Client: The target is an inhibitor I9 domain-containing protein from an unclassified Janthinobacterium, possibly just one domain of it: MQIASAERHAYIVLLAEPPLASYTVQGQHLESDSEAARRYVLDLEEKQNAVLALLGNVPVQYHYTVTLNGFAALLTENEVSRLKVIPGVTQVSSATVEQVNGAAINNKQQ

The starting binder is a nanobody, numbered sequentially along its chain: QVQLQESGGGLEQPGGSLRLSCATSGVTLSRAVFGWYRQAPGKQRELVATFVEGFPPFYADFVEGRFTISRDNAKNTVYLQMNGLRPEDTAVYYCHAAVPRPGTPRQVGYWGQGTQVTVSS

Here is the predicted structure of the unmutated complex.
Amino acid sequence: MQIASAERHAYIVLLAEPPLASYTVQGQHLESDSEAARRYVLDLEEKQNAVLALLGNVPVQYHYTVTLNGFAALLTENEVSRLKVIPGVTQVSSATVEQVNGAAINNKQQ
Amino acid sequence: QVQLQESGGGLEQPGGSLRLSCATSGVTLSRAVFGWYRQAPGKQRELVATFVEGFPPFYADFVEGRFTISRDNAKNTVYLQMNGLRPEDTAVYYCHAAVPRPGTPRQVGYWGQGTQVTVSS
Repeated sequence: MQIASAERHAYIVLLAEPPLASYTVQGQHLESDSEAARRYVLDLEEKQNAVLALLGNVPVQYHYTVTLNGFAALLTENEVSRLKVIPGVTQVSSATVEQVNGAAINNKQQ
Repeated sequence: QVQLQESGGGLEQPGGSLRLSCATSGVTLSRAVFGWYRQAPGKQRELVATFVEGFPPFYADFVEGRFTISRDNAKNTVYLQMNGLRPEDTAVYYCHAAVPRPGTPRQVGYWGQGTQVTVSS
């Protein structure tokens, strides 16, 4: 019997809560270095870790809290499918060097 | 010091196009996360598009394929190509960069001054 999912690839996973840059209190954005901003960042990280715990022991590369709310992790196809049905996960995107800058652009005929 | 300066806003008709530019300086591009945000009168500032090194761009649902974020590393400039403009796209558009602080994994956000986009019906 083969393992159902074997290979891991890098993905960015986005969560529903607004990242720091989008977050407001009474219509005002927080200063990046403020105590309120630091506490909010910790709250975002706590939610990210809760989602990661539902996947088990997956390798995490980065946590994003400022422009995006989410994390980069090395995930199997099965783990990606499970993420897509977790409440609060809004997007799951695969990574490749060719798709972000030069390589994907170099493959365009236009 | 990080500096961001937007340009390219203006008045446009529904269905028209605009290209916003964000000139950057003082940023280590491979480690920064760039974004375009907008704020309409009486509304919260909301993410439009963002770019993370190594990944395809991310867009808010309301973009519906009409906008494209891109970067020209030689010019230290980030762009937002806006097509199929609608009156609800009327807002001040802001460039934003999240830049790693030396000695910590935490990032610091920097904002441009904004550029007005107005789409009249």

Where do they meet?

Consultant: The binder's CDR2 lies against target strands, with Phe55 and Phe58 both touching the target's Ile12. Binder Val33, His96 and Ala98 meet the target's Tyr64 to Thr67 stretch, while framework residues reach its helical Ala21 and Ser22 and nearby Thr24 and His29. All structures and effects of substitutions here come from computational prediction, not measurement. Each trial is compared with the template, meaning the best design so far.

Client: The first trial changes binder arginine 101 to tyrosine, in CDR3. Arg101 has no steady target contact. Would binding suffer?

Consultant: No, it is predicted to hold steady. Tyr101 finds no lasting partner either, which probably explains the indifference. The template stays.

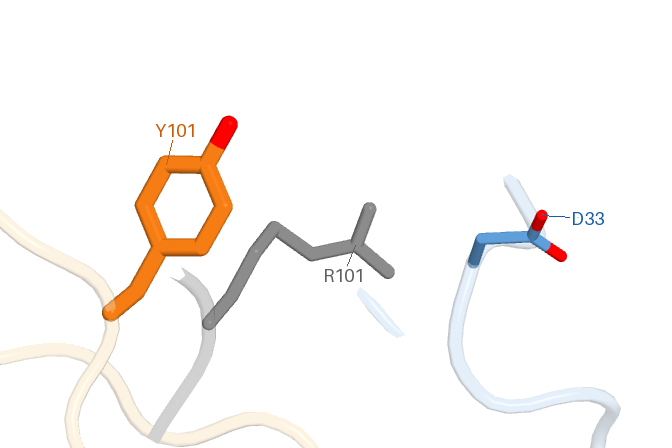
Arginine 101 to tyrosine near target Asp33, with the old side chain gray, the new one orange and target residues blue. In every panel, a dashed line is a polar contact in that particular model; only those that persist from model to model count as bonds in the text.

Client: Categorise phenylalanine 58 to threonine, together with arginine 101 to tyrosine. In CDR2, Phe58 rests on target Ile12, Leu14, Leu68, Gln91 and Ser93.

Consultant: Affinity-neutral in the prediction, so neither is kept. Thr58 reaches only Leu14 and Gln91, Tyr101 remains unengaged, and the binder's Val33 backbone gains a hydrogen bond to target Thr67. The ring appears dispensable despite its broad contact.

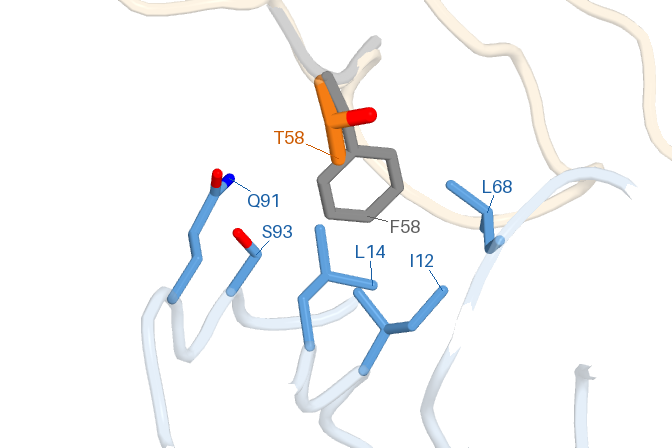
Phenylalanine 58 to threonine, with target Ile12, Leu14, Leu68, Gln91 and Ser93.

Client: Does binding get better or worse with proline 105 to aspartate? This CDR3 proline makes no stable contact with the target.

Consultant: Better, the prediction says, and Asp105 enters the template. It has no steady contact either, and binder Phe58 loses touch with target Leu68, so the contacts do not explain the gain.

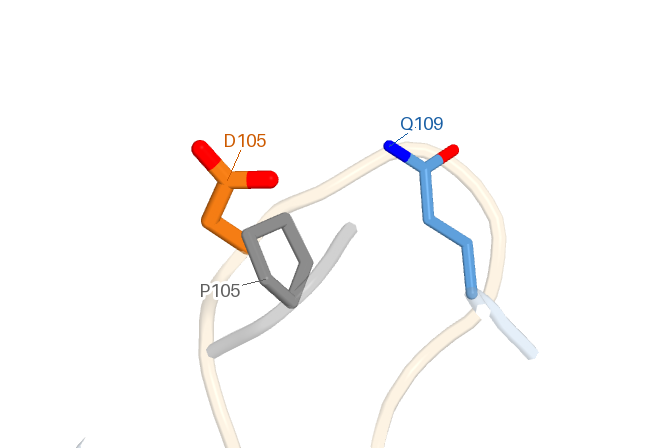
Proline 105 to aspartate, with target Gln109.

Client: Binder Gly109, in CDR3, just grazes target Ser32 and Val66. Would changing glycine 109 to asparagine hurt binding?

Consultant: Yes, predicted binding suffers greatly, and the substitution is dropped. The complex can no longer be placed with confidence. There may be no room for a side chain, or the loop may need a backbone shape that glycine adopts most easily.

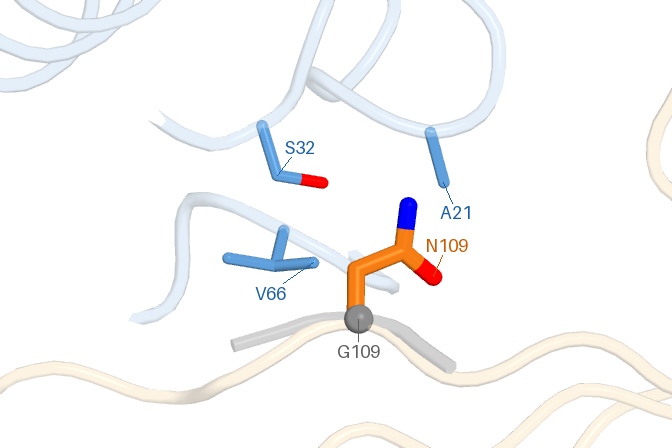
Glycine 109 to asparagine, with target Ala21, Ser32 and Val66.

Client: How would you categorise glycine 35 to leucine plus phenylalanine 55 to glutamate? Gly35 in CDR1 brushes target Thr67, while Phe55 in CDR2 covers Ala10, Tyr11, Ile12, Ser94 and Ala95.

Consultant: Strongly affinity-reducing, as modelled, and both are discarded. No reliable arrangement of the complex emerges. Glutamate could be burying a charge on a largely nonpolar patch, or leucine could be crowding a tight space. This pair cannot tell us which matters.

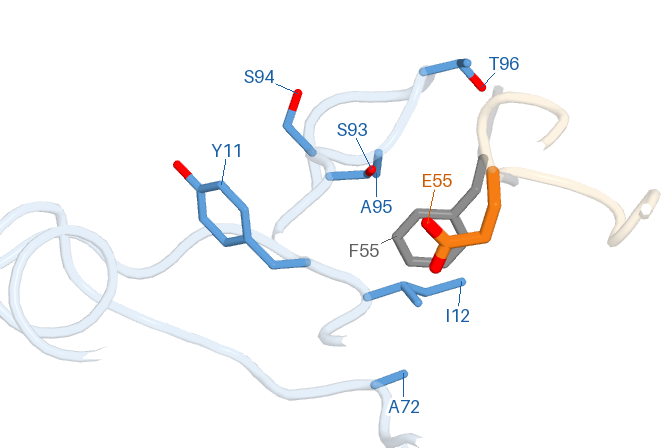
Phenylalanine 55 to glutamate, laid onto the template's pose, with target Tyr11, Ile12, Ala72 and Ser93 through Thr96.

Client: Is arginine 106 to tryptophan better or worse? In the template, this CDR3 arginine sits near the like charge of target Arg38.

Consultant: Worse, according to the prediction, so Arg106 stays. Trp106 does lie against Arg38 and Val41. However, Arg106 forms a salt bridge with target Glu45 in the starting design, and losing that option may outweigh relief from repulsion.

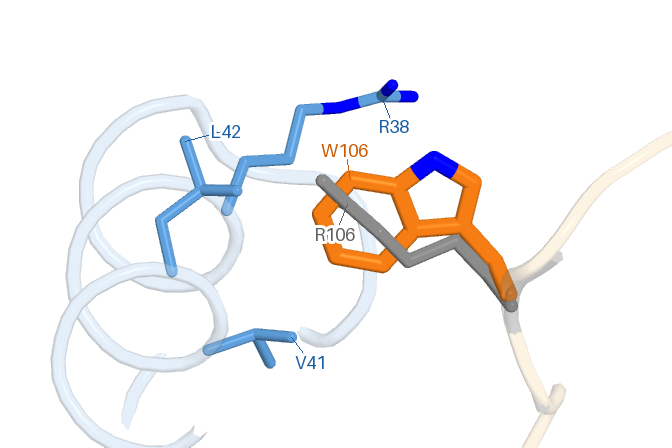
Arginine 106 to tryptophan, with target Arg38, Val41 and Leu42.

Client: Binder Phe58 now contacts target Ile12, Leu14, Gln91 and Ser93. With phenylalanine 58 to leucine, would binding suffer?

Consultant: No, it is expected to stay about level, and the template is unchanged. Leu58 retains only Ile12, and binder Gly54 loses its hydrogen bonds to target Thr96. Meanwhile binder Val33 and Tyr37 gain contacts with Thr67, and Phe55 with Ala72. As with threonine, adjustments elsewhere may offset the smaller side chain.

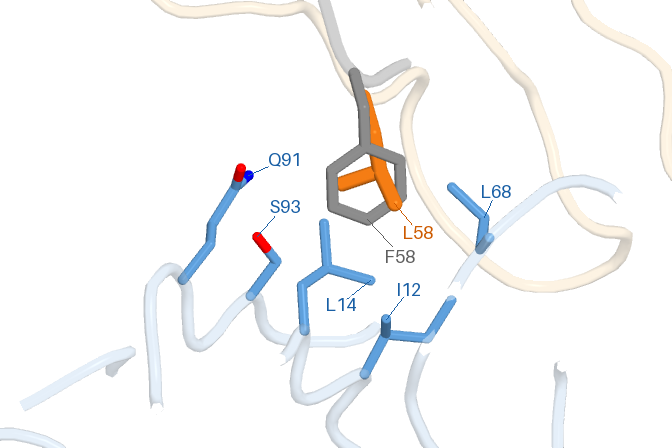
Phenylalanine 58 to leucine, with target Ile12, Leu14, Leu68, Gln91 and Ser93.

Client: Categorise phenylalanine 34 to leucine with glutamine 107 to glutamate. Phe34 in CDR1 only skims target Thr67, and Gln107 in CDR3 skims Val66.

Consultant: Predicted to be affinity-enhancing, and both join the template. Leu34 has no steady target contact, but Glu107 lies against Tyr62 and Val66 and hydrogen bonds to the backbone of Thr65 and Val66. Binder Tyr37 and Thr50 also settle against Thr67, while His96 stops packing there. A carboxylate suits exposed backbone NH groups, making glutamate a plausible contributor, though this trial does not separate the two substitutions.

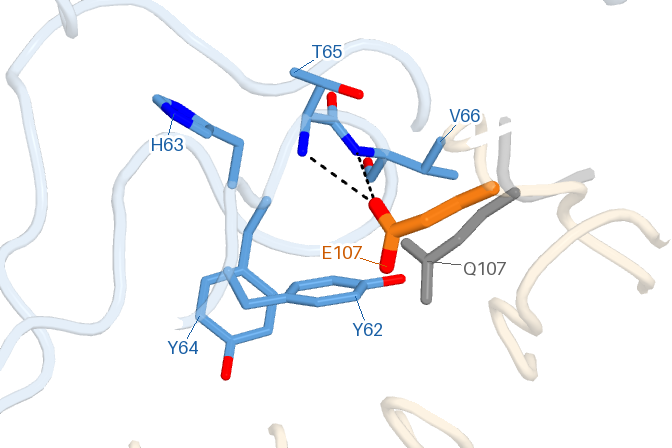
Glutamine 107 to glutamate, with target Tyr62, His63, Tyr64, Thr65 and Val66.

Client: Which way does binding go with proline 100 to glutamine? Pro100, in CDR3, has only a glancing contact with target Tyr62.

Consultant: It is predicted to improve, so Gln100 is carried forward. Its contact with Tyr62 is just as faint. Binder Phe58 regains Leu68, while Tyr37 loses its packing on Thr67 and Arg106 its salt bridge to Glu45. These shifts offer no clear explanation, although removing proline might let the loop settle more easily.

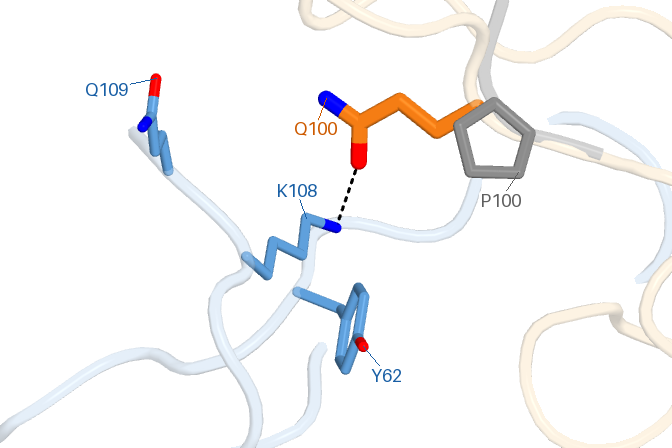
Proline 100 to glutamine, with target Tyr62, Lys108 and Gln109.

Client: In CDR2, Pro56 leans on target Thr96. Would proline 56 to leucine weaken binding?

Consultant: Yes, modelled binding weakens, and Pro56 stays. Leu56 keeps the Thr96 contact and adds backbone hydrogen bonds to Ser93 and Ser94, while binder Tyr37 and His96 gain contacts too. Extra contacts therefore do not guarantee a better design. Proline's rigidity may help hold CDR2 in shape.

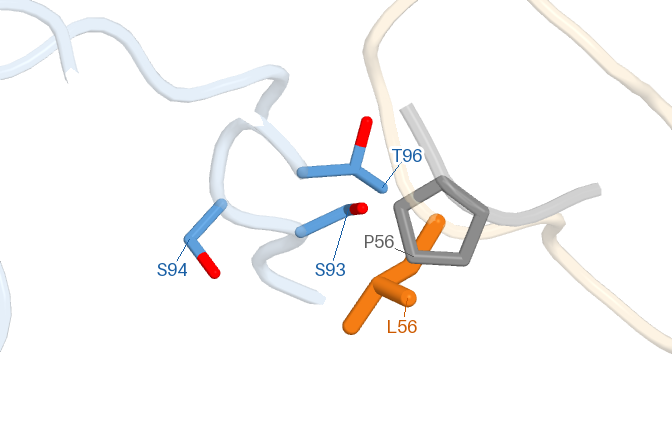
Proline 56 to leucine, with target Ser93, Ser94 and Thr96.

Client: What category fits glutamate 107 to tryptophan? Binder Glu107 hydrogen bonds to target Thr65 and the backbone of Thr65 and Val66, and rests against Val66.

Consultant: Severely affinity-reducing, by prediction, so it is not kept. The binder no longer has a dependable position on the target. A bulky indole cannot accept hydrogen bonds as a carboxylate does, and it may also crowd the loop.

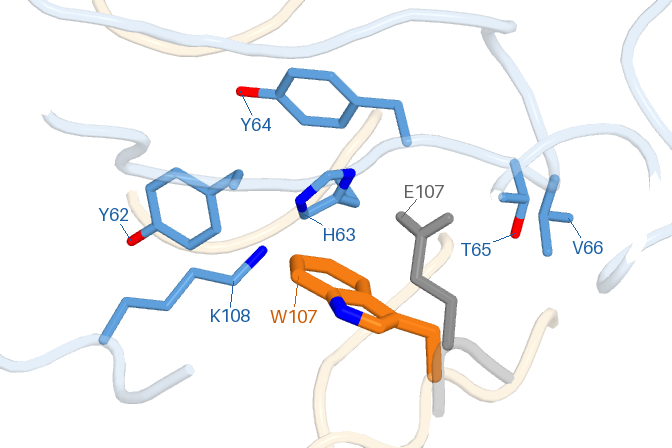
Glutamate 107 to tryptophan, laid onto the template's pose, with target Tyr62 through Val66 and Lys108.

Client: Arg31 in CDR1 has no lasting partner on the target. Is binding better or worse with arginine 31 to proline?

Consultant: The prediction is worse, and Arg31 remains. Pro31 gains a contact with target Tyr62, and packing on Thr67 passes from binder Thr50 to Tyr37 and His96. The contacts do not clearly account for the loss, but proline may constrain CDR1 unfavorably.

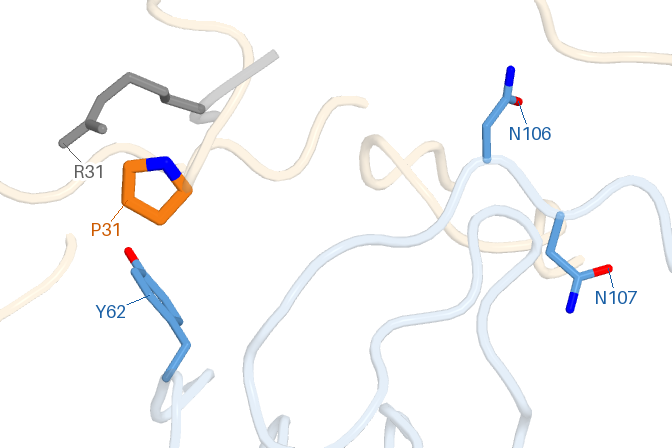
Arginine 31 to proline, with target Tyr62, Asn106 and Asn107.

Client: Would binding suffer from arginine 31 to threonine combined with valine 52 to glycine? Arg31 is unengaged, and Val52 in CDR2 sits against target Ile12.

Consultant: Yes, the predicted loss is large, and neither is adopted. The modelled complex becomes too uncertain to read. Removing valine could leave a gap over the hydrophobic Ile12 and loosen CDR2. Yet replacing Arg31 also costs something in the proline trial, so either substitution could contribute.

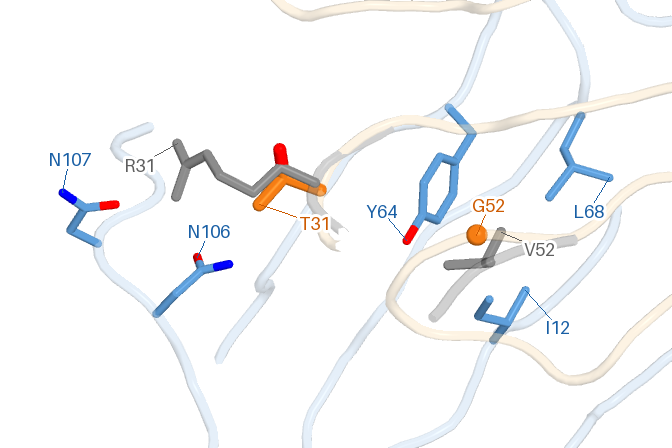
Valine 52 to glycine and arginine 31 to threonine, laid onto the template's pose, with target Ile12, Tyr64, Leu68, Asn106 and Asn107.

Client: Categorise glycine 54 to proline. The backbone of this CDR2 glycine hydrogen bonds to target Thr96.

Consultant: Affinity-neutral, as computed, so Gly54 stays. Pro54 preserves a backbone bond to Thr96 and adds packing on Ala95. Neighbors rearrange, with binder Val52 moving from Ile12 to Tyr64 and Pro56 leaving Thr96. The gains and losses seem to cancel.

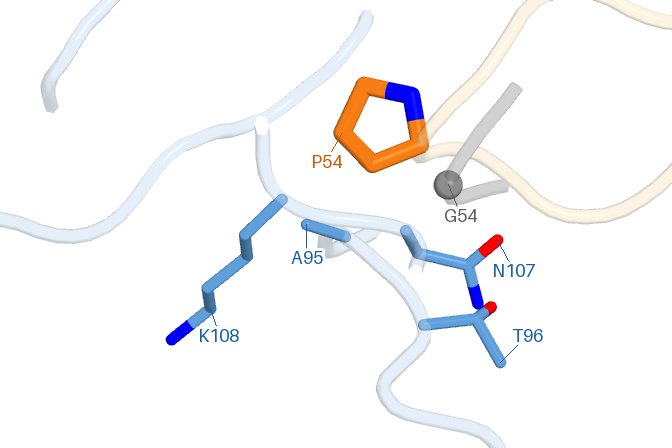
Glycine 54 to proline, with target Ala95, Thr96, Asn107 and Lys108.

Client: Binder Asp105 still has no steady target contact. On reverting aspartate 105 to proline, does binding improve or decline?

Consultant: Most likely neither, going by the prediction, and Asp105 is retained. Pro105 is also unengaged, while binder Arg106 recovers its salt bridge with Glu45 and Tyr37 its packing on Thr67. Aspartate's earlier advantage may depend on the surrounding sequence, or may not be robust.

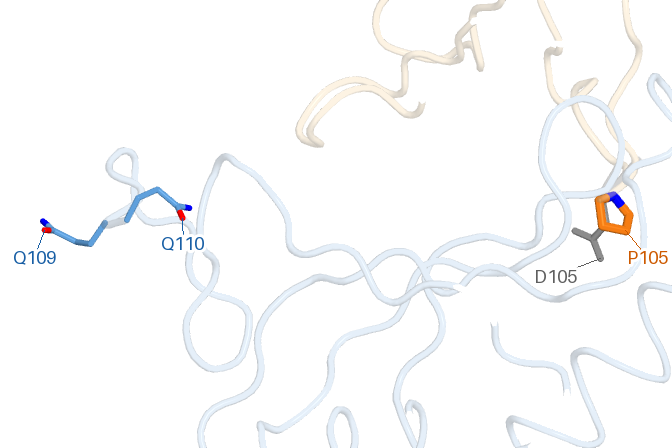
Aspartate 105 to proline, with target Gln109 and Gln110.

Client: Would reverting glutamate 107 to glutamine harm binding? Binder Glu107 still engages target Thr65 and Val66.

Consultant: Yes, predicted binding falls, so Glu107 stays. Gln107 gives up those contacts and instead hydrogen bonds to the backbone of His63. The side chains are nearly the same size, which suggests that the carboxylate itself matters. This isolates a benefit from glutamate, while Leu34's contribution remains unknown.

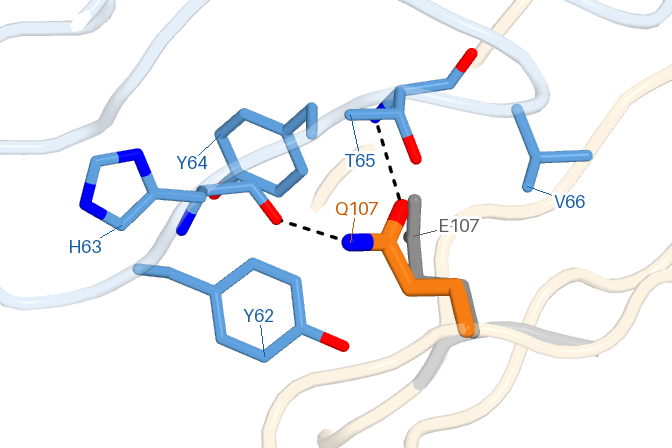
Glutamate 107 to glutamine, with target Tyr62, His63, Tyr64, Thr65 and Val66.

Client: Which design is best overall?

Consultant: The one carrying Leu34, Gln100, Asp105 and Glu107. It has a confidently modelled interface and is predicted to bind far better than the start: QVQLQESGGGLEQPGGSLRLSCATSGVTLSRAVLGWYRQAPGKQRELVATFVEGFPPFYADFVEGRFTISRDNAKNTVYLQMNGLRPEDTAVYYCHAAVQRPGTDREVGYWGQGTQVTVSS

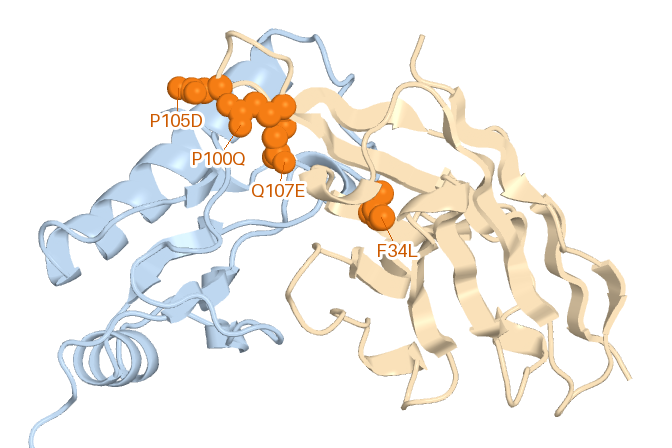
The whole final complex, with the target pale blue, the binder pale orange and side chains that differ from the start as orange spheres.

Client: What does this target want from a binder?

Consultant: Most clearly, the predictions favor glutamate at binder position 107, accepting hydrogen bonds from the target's Thr65 and Val66. They also favor keeping glycine at 109, proline at 56 and arginine at 106. Nonpolar Val52 and Phe55 cover the target's Ile12 patch and look worth preserving, as does the small Gly35, though each is changed only in a pair. Binder Val33, Thr50, His96 and Ala98 hold the Tyr64 to Leu68 stretch, and Tyr37 and Trp111 meet Ala21, but these are untested.

Position 58 tolerates smaller side chains, 54 accepts proline and 101 accepts tyrosine. Gln100 is favored for unclear reasons, and the case for Asp105 is mixed. The predictions argue against tryptophan at 106 or 107, glutamine at 107, proline at 31, and adding contacts at the possible expense of loop shape.